The surface that this binder covered was mostly a single helix of the target, with exposed methionine, valine and isoleucine side chains set among polar ones, together with the loop after it and a neighbouring strand. The target was a YolD-like family protein from Flavobacteriaceae, possibly just one domain of it.

Target sequence: MTTTFKPIEKEAIADLIFPVTDVLTDKHEILQRKQDLERAMVIGNTEHVKIEIFFEDDKEQYVTNTTVWAVTPEHIVLKKGVTIPIKRIYRII

Our starting point was a helical minibinder of 89 residues: SEEEELIARYAEEISSASSYKALRRILIRFAREVARREGIEADFSDEELTEILRRALRKLRKRARGLMFEEFLRELAKEVVEEARRELQ

The predicted pose of the binder on its target:
């Protein structure tokens, strides 16, 4: 079954419930995800370029198009202080 | 090497930045230090360095996909130097 990521506005993300589990299991993918997020943070700070962030809460898979403002050890921080746990992120484009 | 040490230091600082403003200050300092180390003596303003960074990232963005973060910063440093020299023309 092919799963389609549902568009979501960053303002709605605060209402989501995130499991503590990682959506990825491969350690090379987990490392690359963190590297991709750090690059996106630098690019977003300077270019204000929006990116697509593919992630999952406890029920559905979502995509949001926004700028990454910060990356902490556990979360990314989006514009207006909205956060997504890194472990719930599949990839960014 | 001195380049590797600089890149590793800034990678750690950037990864530790806790806010948008802190990150912006670190990036401006990175660009200034990179240009100075390459012998570019111009006293660029923060706004000029921000624009240099913007142009450098615009050029790098397509080929930066998939790069490890230190490799990305190394490439950014090269583009920053090129853009800083162009500003002096």
């Amino acid at each position: 079954m092919t799963t389609t990521f549902k568009p979501i506005e960053k303002e709605a993300i605060a209402d989501l419930i995130f499991p503590v589990t990682d959506v990825l299991t491969d350690k090379h993918e987990i490392l690359q995800r963190k590297q991709d997020l750090e690059r996106a943070m630098v690019i977003g700070n300077t270019e204000h370029v929006k990116i697509e962030i593919f992630f999952e809460d406890d029920k559905e898979q979502y995509v949001t198009n926004t700028t990454v403002w910060a990356v902490t050890p556990e979360h990314i921080v989006l514009k207006k202080g909205v956060t997504i746990p890194i472990k719930r992120i599949y990839r960014i484009i | 090497s001195e380049e590797e040490e600089l890149i590793a230091r800034y990678a750690e600082e950037i990864s530790s930045a806790s806010s948008y403003k802190a990150l912006r200050r670190i990036l401006i300092r990175f660009a200034r230090e990179v240009a100075r180390r390459e012998g570019i003596e111009a006293d660029f303003s923060d706004e000029e360095l921000t624009e240099i960074l913007r142009r450098a990232l615009r050029k790098l963005r397509k080929r930066a996909r998939g790069l490890m973060f230190e490799e990305f910063l190394r490439e950014l440093a090269k583009e920053v130097v090129e853009e800083a020299r162009r500003e002096l023309q």

Every structure and binding effect here was inferred by computation, and none was observed experimentally.

In the starting model, binder residues L23, L27, L57, F69 and F72 covered the target's hydrophobic M41, V42 and I43. On one side, the binder's Y20 and several arginines met target residues N45 to H48. On the other, a binder loop lay against the target's Q32, Q35 and R39. Each mutant was made from, and compared with, the best design so far, which we'll call the parent.

## Mutant 1: R54L

R54L was predicted to weaken binding greatly. In the parent, this arginine on the binder's third helix rested against target T46 and hydrogen-bonded to its backbone. A leucine side chain cannot donate that bond, which may explain the loss, although the mutant could not be placed reliably on the target.

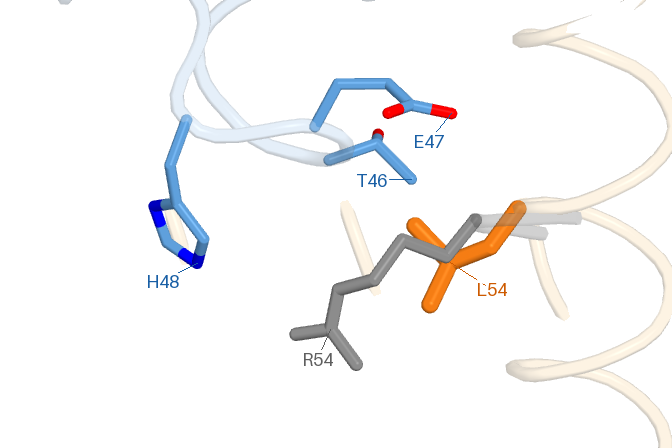
R54L near target T46, E47 and H48, with the old side chain in gray, the new one in orange and target residues in blue. Only one of the repeated predictions is pictured each time, with dashes for its possible hydrogen bonds; the text follows the consensus of the predictions, so the two can differ.

## Mutant 2: R24H

With R24H, predicted binding stayed about the same, and the parent was kept. The arginine, on the second helix, had leaned on target N45 and hydrogen-bonded to its side chain and backbone. Histidine retained only the side-chain bond, suggesting that the rest was dispensable.

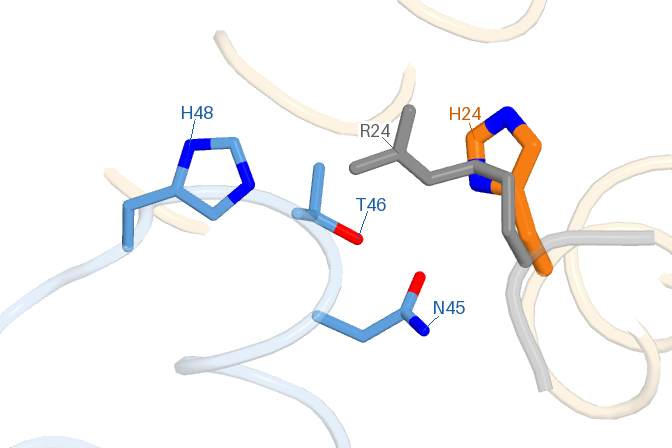
R24H beside target N45, T46 and H48.

## Mutant 3: Y20D

Y20D weakened binding in the prediction. From the start of the second helix, tyrosine had lain against target N45 and W69 and hydrogen-bonded to N45 and H48. With aspartate, only the bond from the binder's backbone to N45 survived. The short, charged side chain was probably a poor partner for the tryptophan ring.

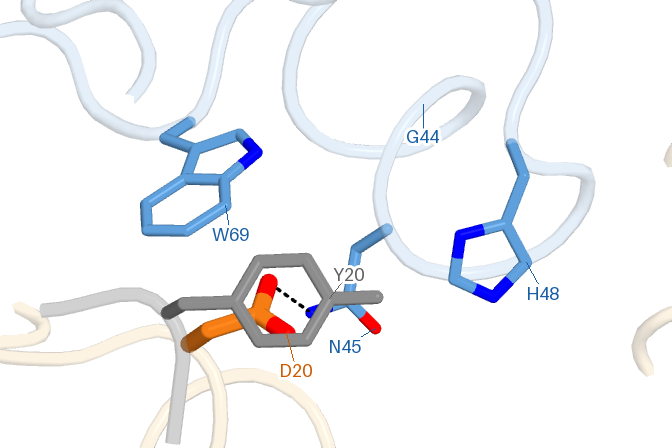
Y20D with target G44, N45, H48 and W69.

## Mutant 4: A64Q+F69K

For A64Q+F69K, the prediction was much weaker binding. Binder A64, ending the third helix, had made a backbone hydrogen bond to target R39. F69, on the fourth, had nestled against target E38, R39 and V42. No reliable complex emerged. Putting a positive charge beside that arginine and valine was a plausible cause, but neither mutation was tried alone.

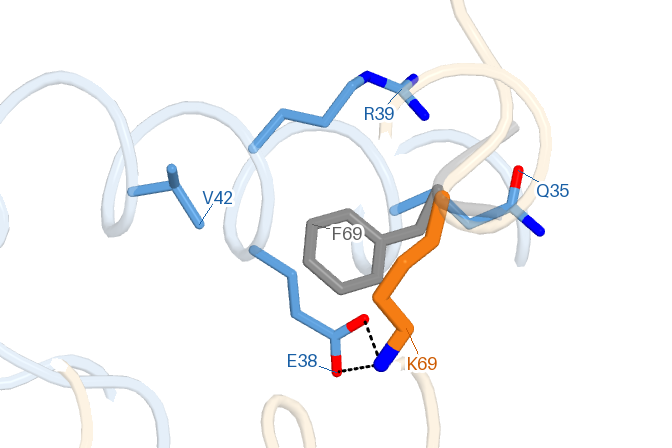
F69K among target Q35, E38, R39 and V42.

## Mutant 5: R24P+L76F

Together, R24P+L76F were predicted to weaken binding. On the fourth helix, F76 settled against target V42, which leucine had only grazed. However, P24 made no stable contact, and the binder's nearby Y20 lost its hold on target N45. Proline lacks a backbone amide hydrogen and may have distorted the second helix, though the two effects were not separated.

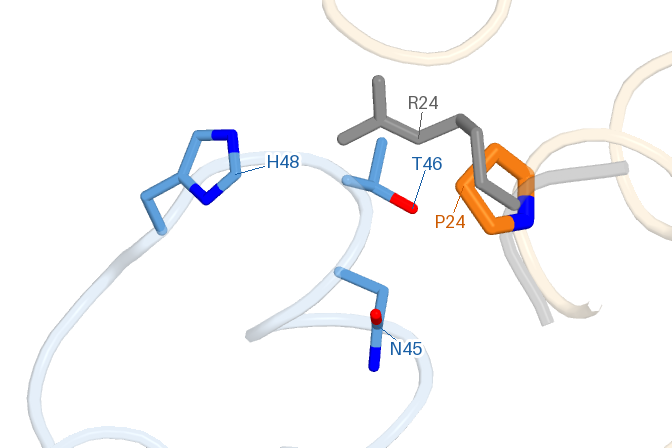
R24P near target N45, T46 and H48.

## Mutant 6: Y20V

Modelled binding weakened with Y20V. Valine still touched target N45 and W69, but the hydrogen bonds at this position disappeared, and binder R24 and L27 also lost contacts with N45. A small hydrophobic group was apparently no substitute for tyrosine's reach and polar tip.

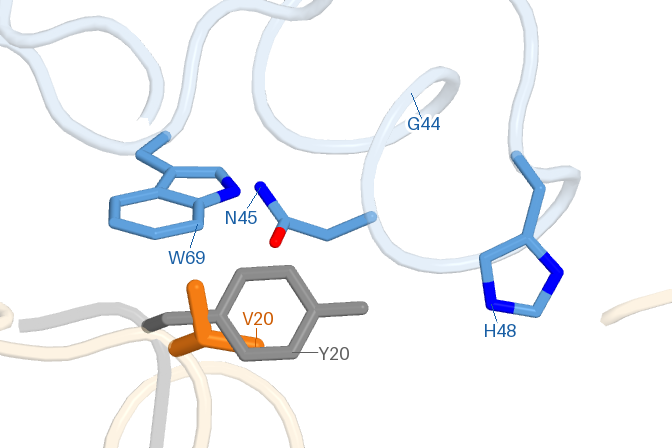
Y20V beside target G44, N45, H48 and W69.

## Mutant 7: T50I

T50I was predicted to weaken binding sharply. This third-helix threonine had only brushed target T46, and the mutant gave no trustworthy complex. The contacts did not explain so large an effect.

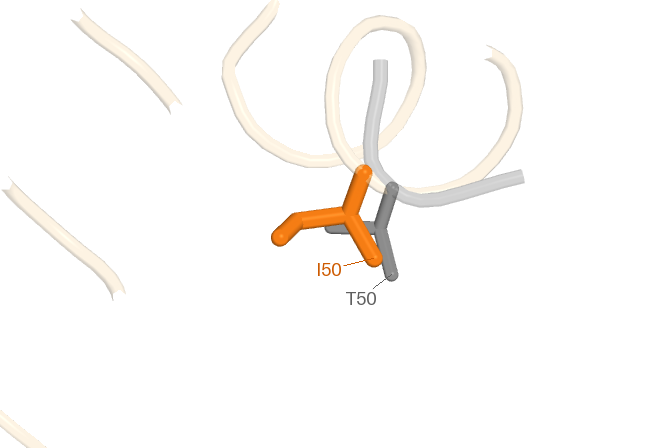
T50I, with no target residue close enough to be drawn.

## Mutant 8: R24H+R61E

The pair R24H+R61E weakened predicted binding. H24 again hydrogen-bonded to target N45. On the third helix, R61 had lain across target I43 and formed a salt bridge with E47, and glutamate did neither. Since R24H alone had been neutral, R61E was the likely cause, perhaps because it uncovered I43 and brought a negative charge near E47.

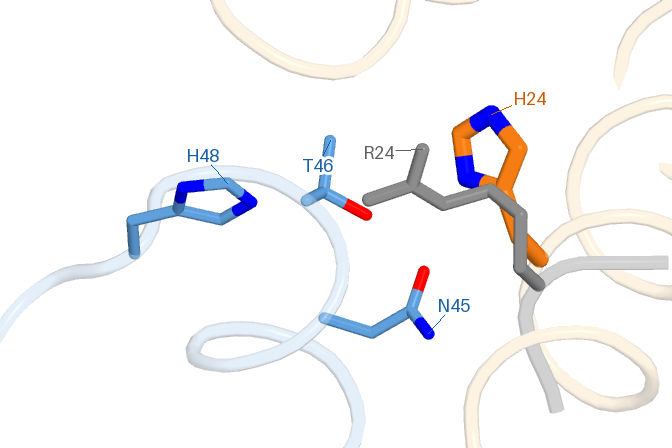
R24H with target N45, T46 and H48.

## Mutant 9: L53K

L53K left computed binding essentially unchanged and was not carried forward. Both side chains merely skimmed target T46 from the third helix, so this position seemed peripheral enough to accept a charge. Binder R24 lost its hydrogen bonds to target N45 at no apparent cost.

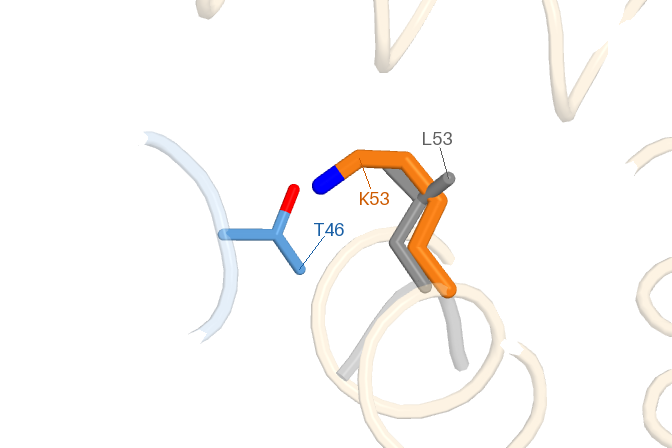
L53K next to target T46.

## Mutant 10: G66Y+F72I

Binding was predicted to weaken severely with G66Y+F72I. G66, in the binder's loop, had hydrogen-bonded through its backbone to target Q32, while F72, on the fourth helix, had covered target R39 and V42. The mutant's position was too uncertain to interpret. An altered loop, the missing aromatic ring or both could have been responsible.

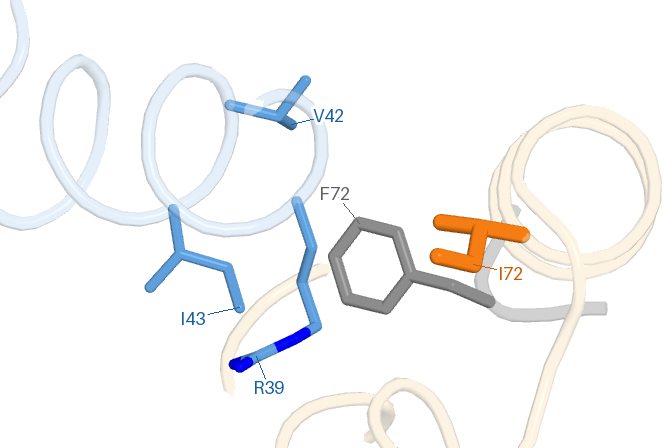
F72I near target R39, V42 and I43.

## Mutant 11: R65E

R65E made little difference to predicted binding, so the parent stayed. Whatever its charge, this loop residue hardly reached target R39. The salt bridge between binder R61 and target E47 also vanished, suggesting that it was not essential.

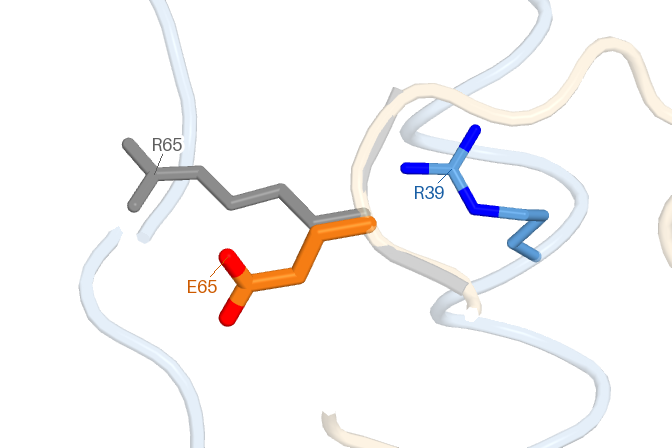
R65E beside target R39.

## Mutant 12: G66Y

On its own, G66Y was predicted to weaken binding greatly. Again there was no dependable complex, so this mutation was enough to account for the earlier pair's result, leaving the effect of F72I unknown. Glycine can take backbone shapes that other residues resist, and the loop may have needed that freedom, or simply the space, to approach target Q32.

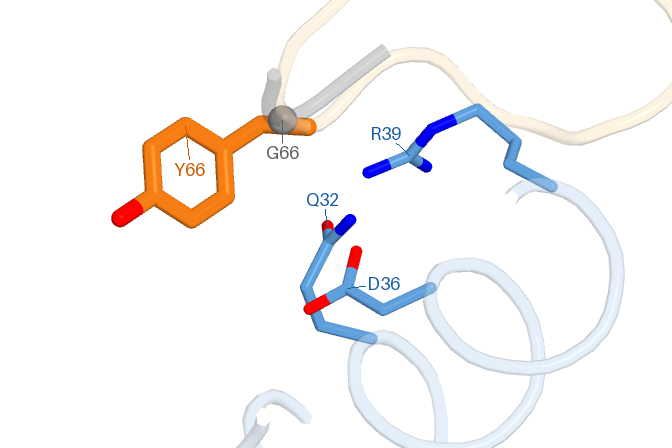
G66Y with target Q32, D36 and R39.

## Mutant 13: L23F

L23F brought a large predicted weakening of binding. Leucine had fitted between the second helix and target M41 and N45. The larger, rigid ring probably crowded that space, although no reliable model was available to show a clash.

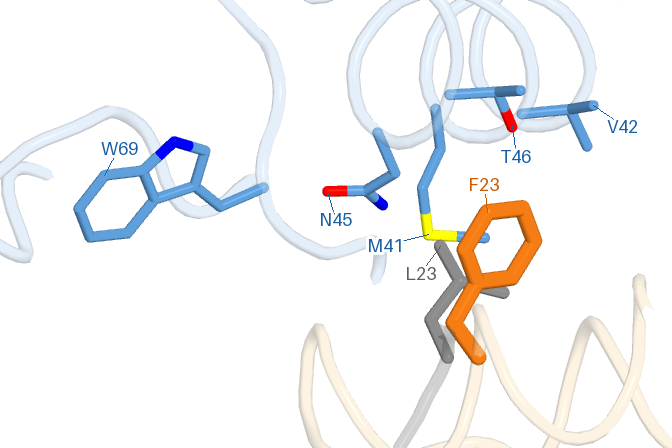
L23F among target M41, V42, N45, T46 and W69.

## Mutant 14: Y20R

Y20R was predicted to strengthen binding, and this mutant became the parent. Arginine lay against target W69 and hydrogen-bonded to N45, giving up tyrosine's bond to H48. Elsewhere, binder L67 gained a backbone bond to target Q32, while binder R24, L27 and R61 lost contacts.

Why might arginine succeed where aspartate and valine had not? Like tyrosine, it is long and ends in a flat group that can donate hydrogen bonds. Its positive charge may also have been attracted to the tryptophan ring.

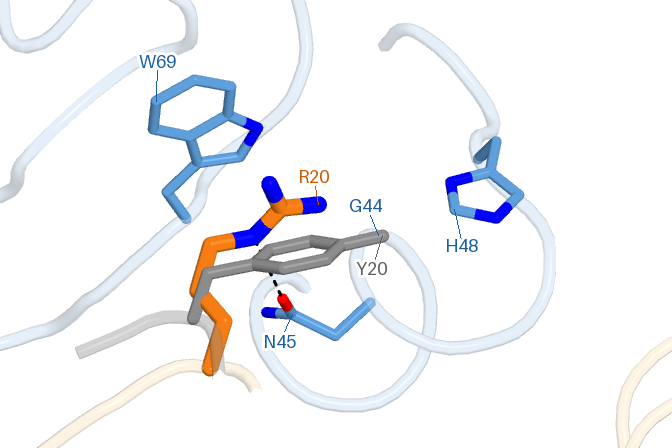
Y20R near target G44, N45, H48 and W69.

## Mutant 15: F69H

With F69H, binding was expected to weaken drastically. Phenylalanine had rested on target V42, E38 and R39, and the mutant could not be positioned with any certainty. Histidine is aromatic too, but smaller and more polar, so the site appeared to need a hydrophobic ring. That reading also fitted the earlier mutant containing F69K.

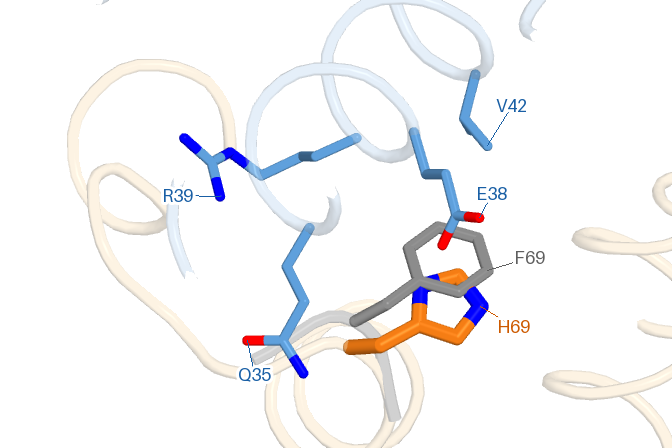
F69H with target Q35, E38, R39 and V42.

## Mutant 16: L57V

L57V strengthened predicted binding and joined Y20R in the parent. On the third helix, leucine had been touching target V42 and T46, whereas valine touched I43 and T46. Binder R54 also came to rest against target E47, though the bond from binder L67 to target Q32 was lost. The shorter side chain may have let the helix sit more comfortably against the target.

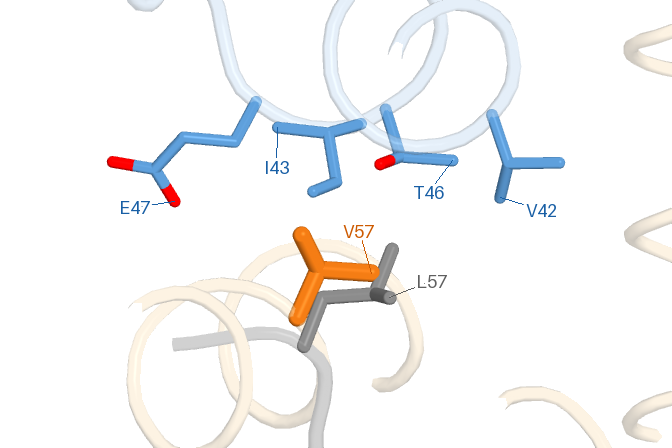
L57V beside target V42, I43, T46 and E47.

## Mutant 17: L23V+M68P

L23V+M68P was predicted to strengthen binding, and both mutations were carried forward. V23 kept leucine's contacts with target M41 and N45 and added A70. In the binder's loop, M68 had lain on target L31 and Q35, while proline scarcely met Q35.

Packing spread elsewhere, with binder I14, R24 and R54 meeting target M41, N45 and T46, respectively. This seemed to outweigh the loss of hydrogen bonds from binder R20 to target N45 and from the binder's F69 backbone to target Q35.

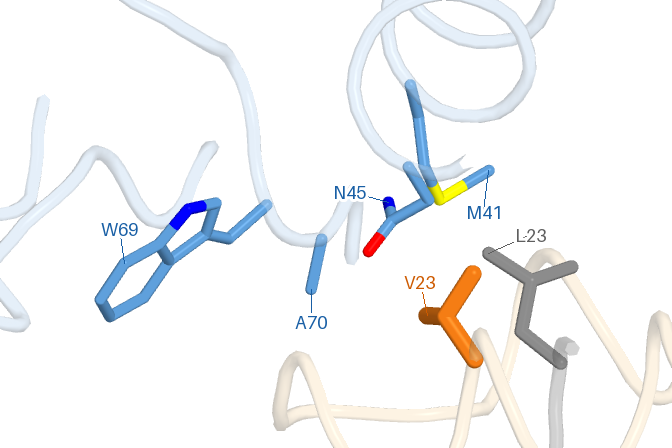
L23V among target M41, N45, W69 and A70.

## Mutant 18: V23L

The reversal V23L weakened modelled binding, so valine stayed. Leucine lost the contact with target A70, and binder I14 and R24 no longer rested on target M41 and N45, although binder R20 recovered its hydrogen bond. Because P68 remained, this comparison isolated a benefit of valine. Valine was favored over leucine, and earlier leucine over phenylalanine, suggesting that less bulk here allowed a closer fit.

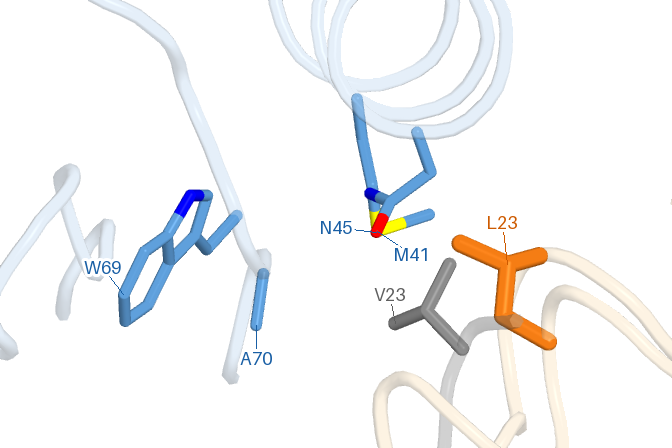
V23L with target M41, N45, W69 and A70.

## What this target asked of a binder

The best design carried Y20R+L23V+L57V+M68P. Its interface was modelled with confidence, and it was predicted to bind far more strongly than the starting design.

Its sequence was: SEEEELIARYAEEISSASSRKAVRRILIRFAREVARREGIEADFSDEELTEILRRAVRKLRKRARGLPFEEFLRELAKEVVEEARRELQ

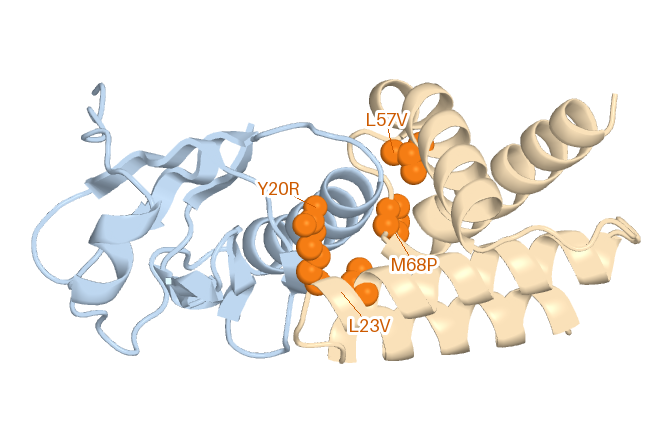
The whole final complex, with the target in pale blue, the binder in pale orange and the side chains of Y20R+L23V+L57V+M68P as orange spheres.

The predictions favored hydrophobic cover for the target's M41, V42 and I43, with side chains sized to each spot. That meant compact valines at binder positions 23 and 57 and phenylalanine at 69, accompanied in the model by I14, L27 and F72. Around this core, they favored arginine at binder position 20 against target W69, keeping the arginines at 54 and 61 against target T46 and I43, and keeping glycine at 66 beside target Q32. Binder positions 24, 53 and 65 tolerated some change, while P68 had no demonstrated benefit of its own.

The changes to avoid, by these predictions, were bulky rings at binder positions 23 and 66, a polar residue at 69, short side chains at 20, isoleucine at 50, leucine at 54, and probably an acid at 61 or proline within the second helix. Several hydrogen bonds and salt bridges were lost as the design improved, so a close fit to this surface appeared to matter more than preserving every polar contact.